User: Which surface does this nanobody cover on its target, a DH domain-containing protein from Clupeocephala?

Target: MHMFEVLTSEASYVRSLRVLNEHFLESRELEEVLIIRDRKTLFSNVLRVLEVSESFLMALENRKEESLVFSDICDIIHFHAQHNFPVYIDYVRNQIYQDKTYTSLMKTNVDFATVITRLQESPQCQRLPFMSFLLLPFQRITRIKILIEVRGIMVTVVVVGRCDVDYKGV

Starting nanobody: EVKLVESGGGLVQPGGSLRLSCAASGSTLILLLMGWYRQTPGKQRDLVADIYIFGSTNYGDSVKGRFTISRDNTKNTVYLQMNSLKPEDTAVYYCYGVNDDLRAYWGQGTQVTVSS

Backbone model:
Amino acid sequence: MHMFEVLTSEASYVRSLRVLNEHFLESRELEEVLIIRDRKTLFSNVLRVLEVSESFLMALENRKEESLVFSDICDIIHFHAQHNFPVYIDYVRNQIYQDKTYTSLMKTNVDFATVITRLQESPQCQRLPFMSFLLLPFQRITRIKILIEVRGIMVTVVVVGRCDVDYKGV
Amino acid sequence: EVKLVESGGGLVQPGGSLRLSCAASGSTLILLLMGWYRQTPGKQRDLVADIYIFGSTNYGDSVKGRFTISRDNTKNTVYLQMNSLKPEDTAVYYCYGVNDDLRAYWGQGTQVTVSS
């Protein structure tokens, strides 16, 4: 059950990342009101985050299609942690600068404030403000990290090659 | 290295209140997420509550409306106000933090016992 929740929550997360990319990052209106430095700080490496998240989602979806028993995705989670976390670390380290830049722009750039307020009112944003989208990668990767910690995925995968085993005492 | 030190556990009657604290020390690393898990013998650790550095919170279903998490970023400290305590809240409560390297830290645990 919780492994199916990893798939469905990753799918929802990737969908929200696509909104961030396609509706905000690729907006010409928004690009025209931002200097290059501010645009780079606001969006950080979000395109790389989307790429690795789509790869993780695809691996989960393929495992679902391959097997009647979908409960064993520890190897996929382990691979994601080993290979994709560095991309997320770059993003989370920039998060403080994203926040500072957004706050400054909302106070000092009337054109930005006008454009961002209108963009975030679009139905695809589901009433979520722009900053909520920028926080999604940070929130998602910490949820996955907690899952790994609580379930002992790293220890279980190393010892037995799957995460359905309750490996106490290690 | 980050070290998490918990305080505030103890014995309390049903319907009572406790306030847990957890202070992070020993490093200048930023803790992006701080919170609490709890564990009863023979069971997995369950989310109680956590709070992100910018204020967003999560609560376990069984504690929503009764527990409140907060943090003081200047002290690197997270607090858990536990109201309307029930016997099923009896557990070891572990402080938890994740830094900006996605490294996880756990406290030693503090016992909370709710007994009539």
């Amino acid at each position: 059950m919780h492994m199916f929740e990893v798939l469905t929550s990753e799918a929802s997360y990737v969908r929200s990342l696509r909104v961030l990319n396609e509706h905000f990052l690729e907006s010409r209106e928004l690009e025209e009101v931002l200097i290059i430095r501010d645009r780079k700080t606001l969006f950080s490496n979000v395109l790389r985050v989307l790429e690795v998240s789509e790869s993780f989602l695809m691996a989960l979806e393929n495992r679902k299609e391959e097997s009647l028993v979908f409960s064993d995705i520890c190897d996929i989670i382990h691979f994601h942690a080993q290979h994709n976390f560095p991309v997320y670390i770059d993003y989370v380290r920039n998060q403080i600068y994203q926040d500072k830049t957004y706050t400054s722009l909302m106070k000092t750039n009337v054109d930005f404030a006008t454009v961002i307020t209108r963009l975030q009112e679009s139905p695809q944003c589901q009433r979520l403000p722009f900053m909520s989208f920028l926080l999604l990668p940070f929130q998602r990767i910490t949820r996955i990290k907690i899952l790994i910690e609580v379930r002992g995925i790293m220890v279980t995968v190393v010892v037995v090659g799957r995460c359905d085993v309750d490996y106490k005492g290690v | 290295e980050v070290k998490l030190v918990e305080s505030g556990g103890g014995l309390v009657q049903p319907g009572g209140s406790l306030r847990l604290s957890c202070a992070a020390s020993g490093s200048t690393l930023i803790l992006l997420l701080m919170g609490w898990y709890r564990q009863t013998p023979g069971k997995q650790r369950d989310l109680v509550a956590d709070i992100y550095i910018f204020g967003s919170t999560n609560y376990g279903d069984s504690v929503k409306g009764r527990f409140t998490i907060s943090r003081d970023n200047t002290k690197n400290t997270v607090y858990l106000q536990m109201n309307s305590l029930k016997p099923e809240d009896t557990a070891v409560y572990y402080c938890y933090g994740v830094n900006d390297d996605l490294r996880a830290y756990w406290g030693q645990g503090t016992q909370v016992t709710v007994s009539s």

Reply: It covers a helical surface where the target's hydrophobic Val92, Ile96, Phe138 and Ile146 lie among its charged Arg93, Asp99, Arg143, Lys145 and Glu149. All structures and binding outcomes here are computed, not measured. Numbering runs sequentially along each chain, without an antibody scheme, and residues are the binder's unless assigned to the target.

User: Ala104 in CDR3 rests against target Glu149. In what direction, if any, would p.Ala104Ser move binding?

Reply: Upward, by prediction. Serine hydrogen-bonds to target Glu149, so a small hydroxyl probably suits that carboxylate. Elsewhere, Val98 gains packing on target Phe138 and Thr142, while Leu102 loses target Phe85. This design becomes the reference, the best so far, on which the next step builds.

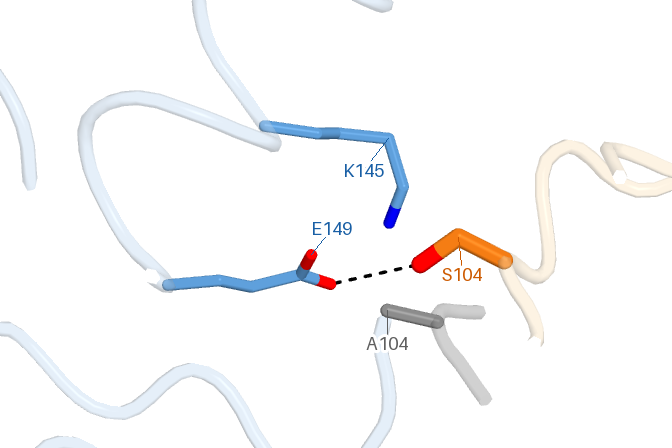
The p.Ala104Ser replacement, with the old side chain gray, the new one orange, and target Lys145 and Glu149 blue. In every panel, a dashed line is a polar contact in that particular model; the text follows the consensus of the predictions, so the two can differ.

User: Ser104 now bonds to target Glu149. Is it true that p.Ser104Lys would leave binding unaffected?

Reply: No, predicted binding drops sharply, and no reliable pose emerges. Although lysine could pair with glutamate, it may be too long here, or be repelled by target Lys145. Serine stays.

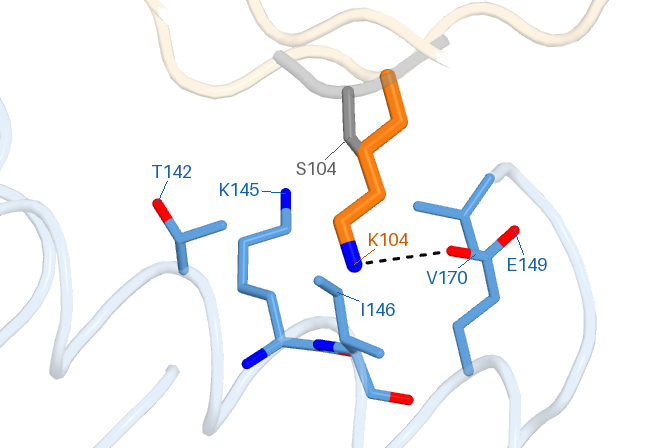
The p.Ser104Lys replacement among target Thr142, Lys145, Ile146 and Glu149.

User: Consider p.Asn99Thr, at a CDR3 residue that grazes target Val92. Does it raise, lower, or preserve binding?

Reply: It lowers modelled binding, so Asn99 remains. Threonine finds no stable partner, and although Tyr52 gains a hydrogen bond to target Thr142, Val98 loses target Phe138 and Asp101 loses its salt bridge to target Arg93. Position 99 may help shape the loop for its neighbours.

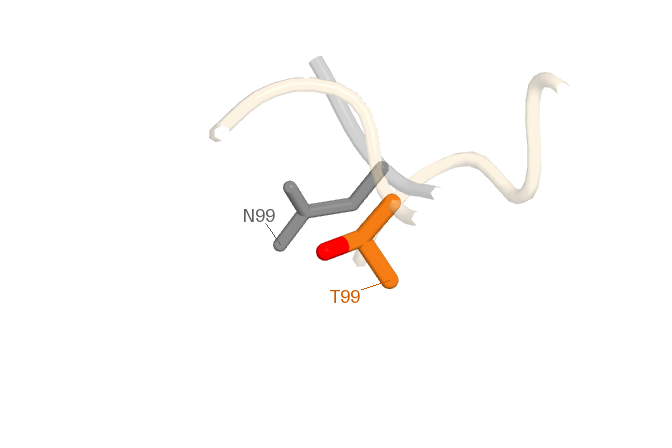
The p.Asn99Thr replacement, with no target residue near enough to draw.

User: Asp100 in CDR3 brushes target Ile89, Val92 and Arg93. Quick check on p.Asp100Val: gain, loss, or wash?

Reply: A large predicted loss, leaving the reference unchanged. There is no dependable pose to explain it, though a branched, hydrophobic residue may suit this part of the loop poorly.

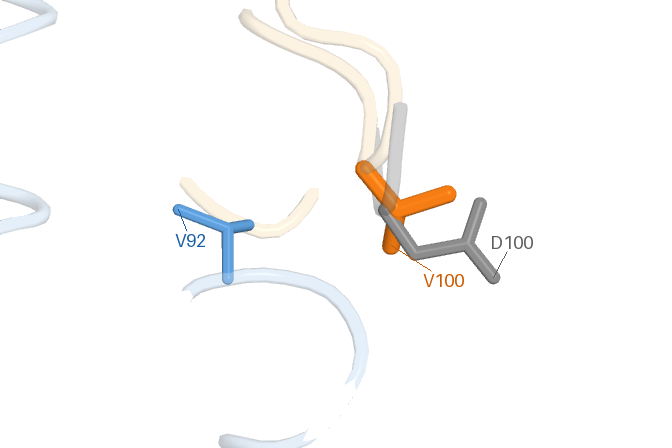
The p.Asp100Val replacement beside target Val92.

User: Asn58 in CDR2 has no lasting target contact. Which way, if any, would p.Asn58Glu move binding?

Reply: Upward, in the model. Glutamate forms a salt bridge with target Arg143, plausibly because it adds both reach and a complementary charge. Glu58 joins Ser104 in the reference.

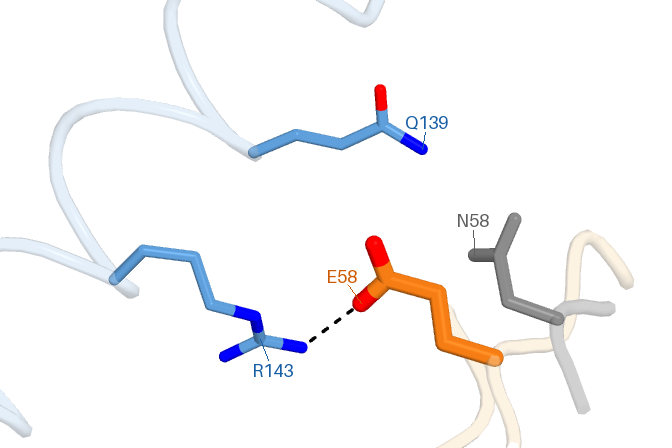
The p.Asn58Glu replacement with target Gln139 and Arg143.

User: Ile53 in CDR2 also lacks a steady partner. Would p.Ile53Phe leave binding unaffected?

Reply: Yes, predicted binding is essentially unaffected. The ring only skims target Ile96, apparently too lightly to matter, and Leu102 regains target Phe85. The reference keeps isoleucine.

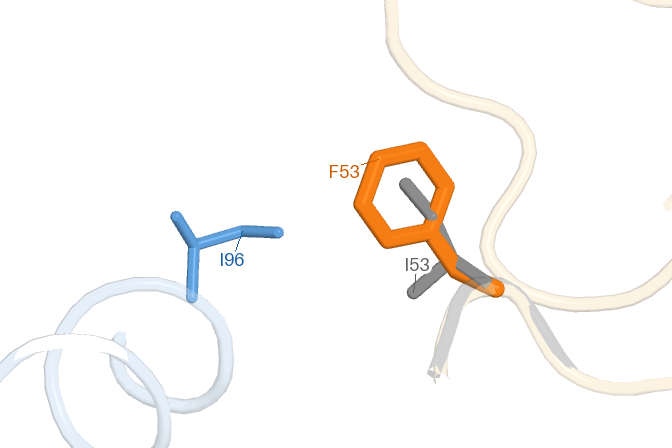
The p.Ile53Phe replacement near target Ile96.

User: Phe54 in CDR2 lies against target Gln95, Ile96 and Asp99. Does p.Phe54Lys raise, lower, or preserve binding?

Reply: It lowers expected binding greatly and is dropped. Lysine makes a salt bridge with target Asp99, but the ring's packing disappears, and Ile30 and Leu32 both lose target Ile96. A charge pair seems a poor exchange for covering this patch.

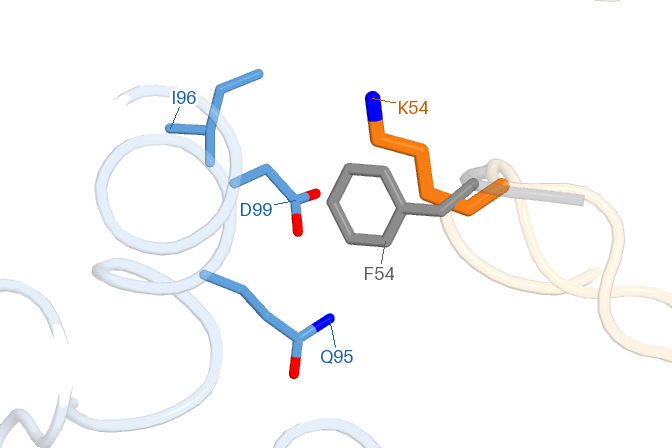
The p.Phe54Lys replacement with target Gln95, Ile96 and Asp99.

User: Phe54 covers that patch, Ile53 has no regular contact, and Asp101 in CDR3 pairs with target Arg93. Is p.Ile53Phe/p.Phe54Asn/p.Asp101Asn a gain, loss, or wash?

Reply: A predicted gain, and all three enter the reference. Phe53 takes over target Gln95, Ile96 and Asp99, while Asn54 just grazes that aspartate. Asn101 hydrogen-bonds to target Arg93. Leu102 picks up target Phe85, and Gln44 loses its bond to target Arg151. The smaller residue at 54 may make room for the ring at 53, but no single replacement can take the credit.

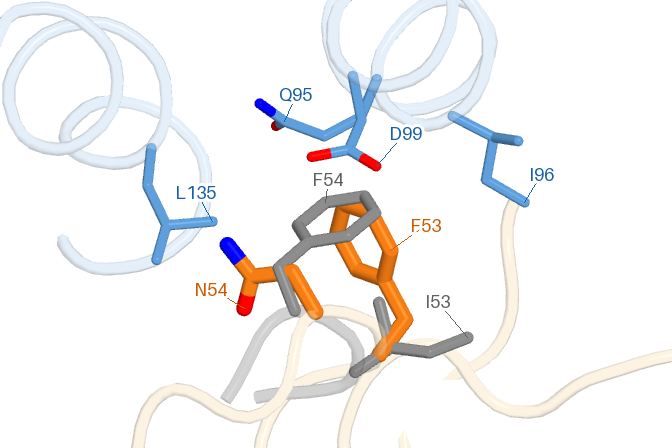
The p.Ile53Phe/p.Phe54Asn replacements with target Gln95, Ile96, Asp99 and Leu135.

User: Ser56 in CDR2 lightly touches target Leu135, Asn99 brushes target Val92, and Asp100 skims target Val92 and Arg93. In what direction would p.Ser56Ile/p.Asn99Asp/p.Asp100Lys move binding?

Reply: No direction; computed binding stays put, as does the reference. Ile56 settles against target Met131 and Leu135, while Asp99 and Lys100 remain marginal. The added hydrophobic contact may be worth little, or be offset by the other changes.

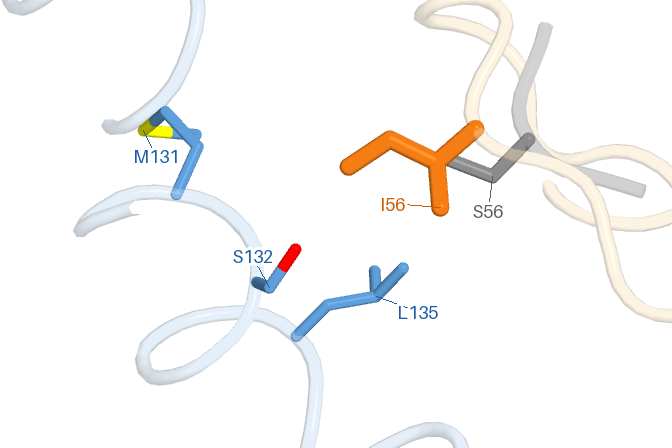
The p.Ser56Ile replacement with target Met131, Ser132 and Leu135.

User: Is it true that p.Asp100Lys alone, at that slight contact with target Val92 and Arg93, would leave binding unaffected?

Reply: Yes, essentially, according to the prediction. Lysine only brushes those residues and target Ile89, while Asp50 gains a salt bridge to target Arg143. Negative charge appears unnecessary at 100, though the reference retains aspartate.

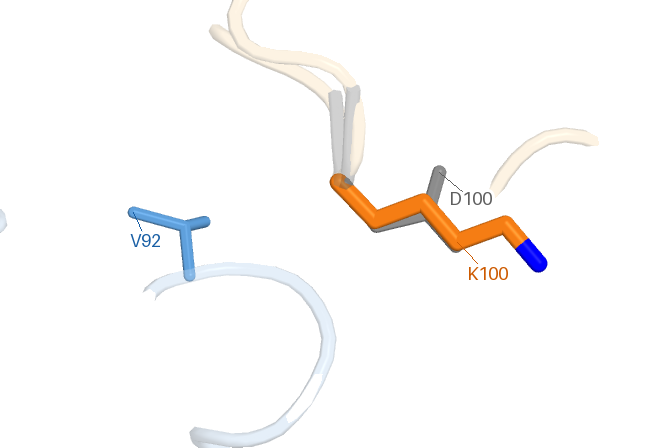
The p.Asp100Lys replacement beside target Val92.

User: In CDR3, Asn99 grazes target Val92, Asn101 bonds to target Arg93, and Arg103 skims target Lys145. Consider p.Asn99Phe/p.Asn101Ser/p.Arg103Gln. Does it raise, lower, or preserve binding?

Reply: It lowers predicted binding and is not kept. Ser101 loses the hydrogen bond and scarcely reaches target Ile89, while Phe99 and Gln103 hold no consistent contact. The missing bond or an altered loop shape could be responsible; this step cannot separate them.

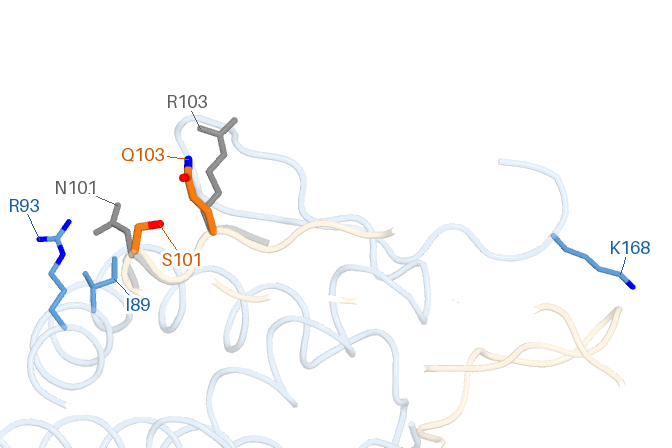
The p.Asn101Ser/p.Arg103Gln replacements with target Ile89, Arg93 and Lys168.

User: Leu32 in CDR1 nestles against target Ile96 and Phe138. Quick check on p.Leu32Ile: gain, loss, or wash?

Reply: A large loss in the model, so leucine stays. Isoleucine keeps target Phe138 but trades target Ile96 for target Val92, and Phe53 loses target Gln95 and Asp99. Branching closer to the backbone probably disturbs a close fit, even with size and hydrophobicity conserved.

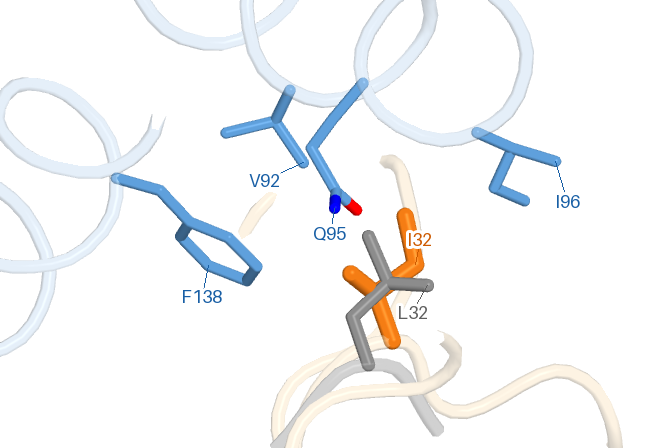
The p.Leu32Ile replacement among target Val92, Gln95, Ile96 and Phe138.

User: Asp100 still only brushes target Val92 and Arg93. Which way, if any, would p.Asp100Trp move binding?

Reply: Steeply downward, by prediction, so the reference stands. Tryptophan lies on target Val92 and Ile96, but Leu32, Leu33 and Tyr52 lose target Ile96, Phe138 and Leu135, respectively. The ring may crowd out existing packing. Taken with valine and lysine, this suggests that position 100 prefers a polar side chain.

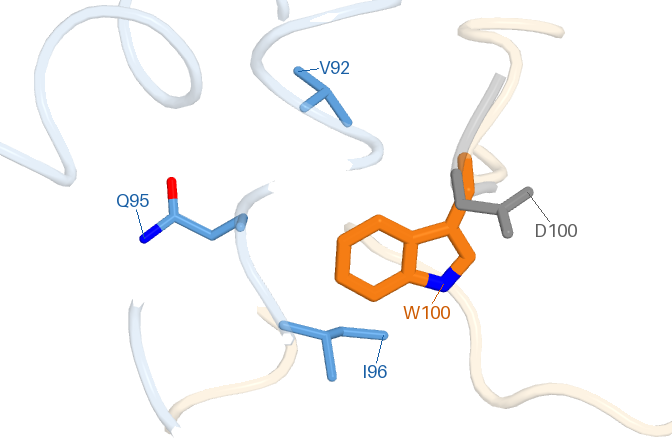
The p.Asp100Trp replacement with target Val92, Gln95 and Ile96.

User: Asn54 makes glancing contact with target Asp99. Would p.Asn54Ser leave binding unaffected?

Reply: No, expected binding drops, and Asn54 is retained. Serine sits more closely against target Asp99, but Phe53 loses that residue and target Gln95. Asparagine may be better at supporting the neighbouring ring's placement.

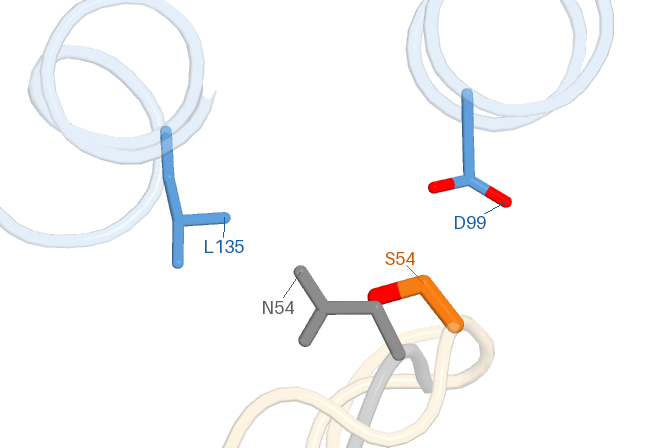
The p.Asn54Ser replacement with target Asp99 and Leu135.

User: Tyr52 in CDR2 presses against target Leu135, Phe138 and Gln139. Does p.Tyr52Asp raise, lower, or preserve binding?

Reply: It lowers predicted binding severely, so tyrosine stays. Aspartate hydrogen-bonds to target Gln139, but the binder shifts. Despite new contacts from Tyr37 and Val98, Leu32 and Phe53 lose target Ile96, and Leu33 loses target Phe138. A short, charged group probably cannot stand in for a ring on this largely hydrophobic surface.

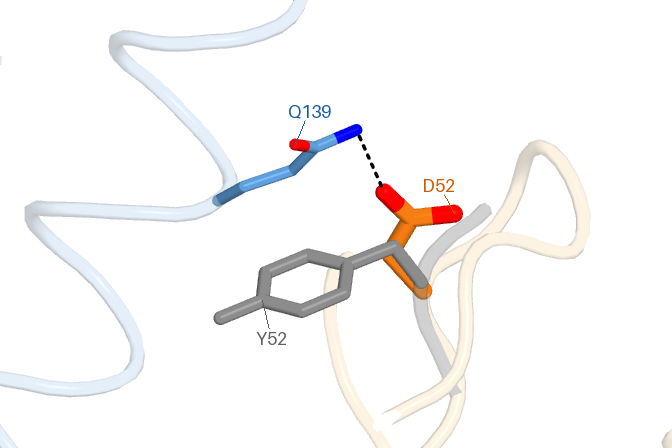
The p.Tyr52Asp replacement near target Gln139, with the old binder laid onto the new pose.

User: Arg103 just reaches target Lys145. Is p.Arg103Asn a gain, loss, or wash?

Reply: A computed wash, and it is not carried forward. Asparagine touches target Lys145 just as lightly, suggesting that arginine's length and charge contribute little.

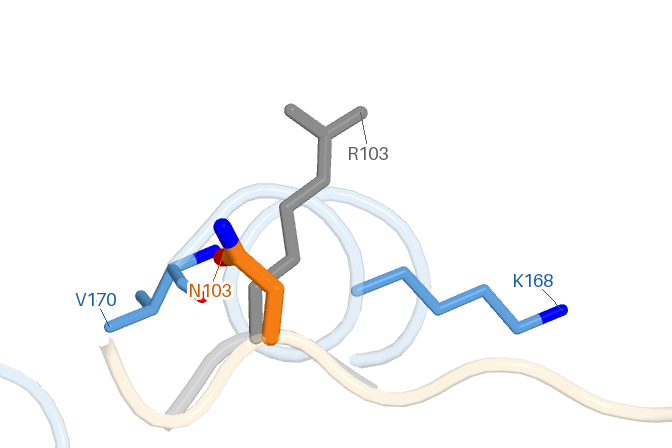
The p.Arg103Asn replacement with target Lys168 and Val170.

User: Tyr96 in CDR3 rests on target Thr142 and Ile146. In what direction, if any, would p.Tyr96Phe move binding?

Reply: None; predicted binding holds level, and the reference keeps tyrosine. Phenylalanine retains target Ile146 but loses target Thr142, while Asp50 gains a salt bridge to target Arg143. The hydroxyl seems dispensable.

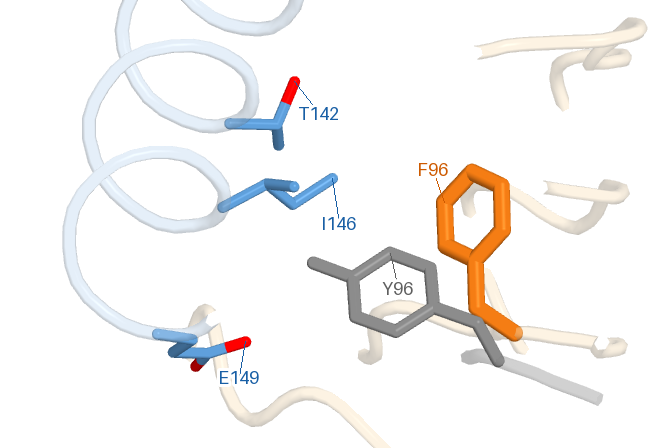
The p.Tyr96Phe replacement with target Thr142, Ile146 and Glu149.

User: Which design comes out best overall?

Reply: The one carrying p.Ile53Phe/p.Phe54Asn/p.Asn58Glu/p.Asp101Asn/p.Ala104Ser. It is predicted to bind far better than the starting nanobody, with a confidently modelled interface.

Final sequence: EVKLVESGGGLVQPGGSLRLSCAASGSTLILLLMGWYRQTPGKQRDLVADIYFNGSTEYGDSVKGRFTISRDNTKNTVYLQMNSLKPEDTAVYYCYGVNDNLRSYWGQGTQVTVSS

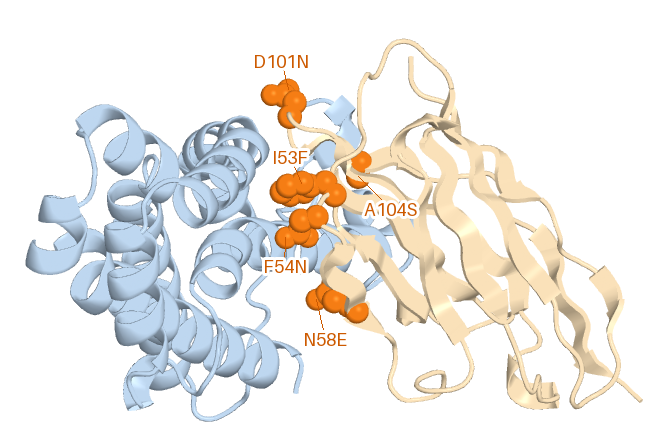
The final complex, with the target pale blue, the binder pale orange, and side chains that differ from the start as orange spheres.

User: What does this target want from a binder?

Reply: The predictions favor a closely fitted hydrophobic centre: leucine at 32 against target Ile96 and Phe138, tyrosine at 52 over target Leu135 and Phe138, and a CDR2 ring across target Gln95, Ile96 and Asp99, supplied in the best design by Phe53 beside Asn54. A ring at 96 covers target Ile146 with or without its hydroxyl. Leu33, Val98 and Leu102 also meet target Phe138, though no step tests them.

Around that centre, they favor matched polar partners: glutamate at 58 for target Arg143, a small hydrogen-bond donor at 104 for target Glu149, and probably an acceptor at 101 for target Arg93. Position 103 tolerates asparagine, and 100 accepts either charge.

They disfavor lysine at 54 or 104, serine at 54, isoleucine at 32, aspartate at 52, threonine at 99, and valine or tryptophan at 100. Above all, they argue against gaining a new contact at the cost of the packing around target Ile96 and Phe138.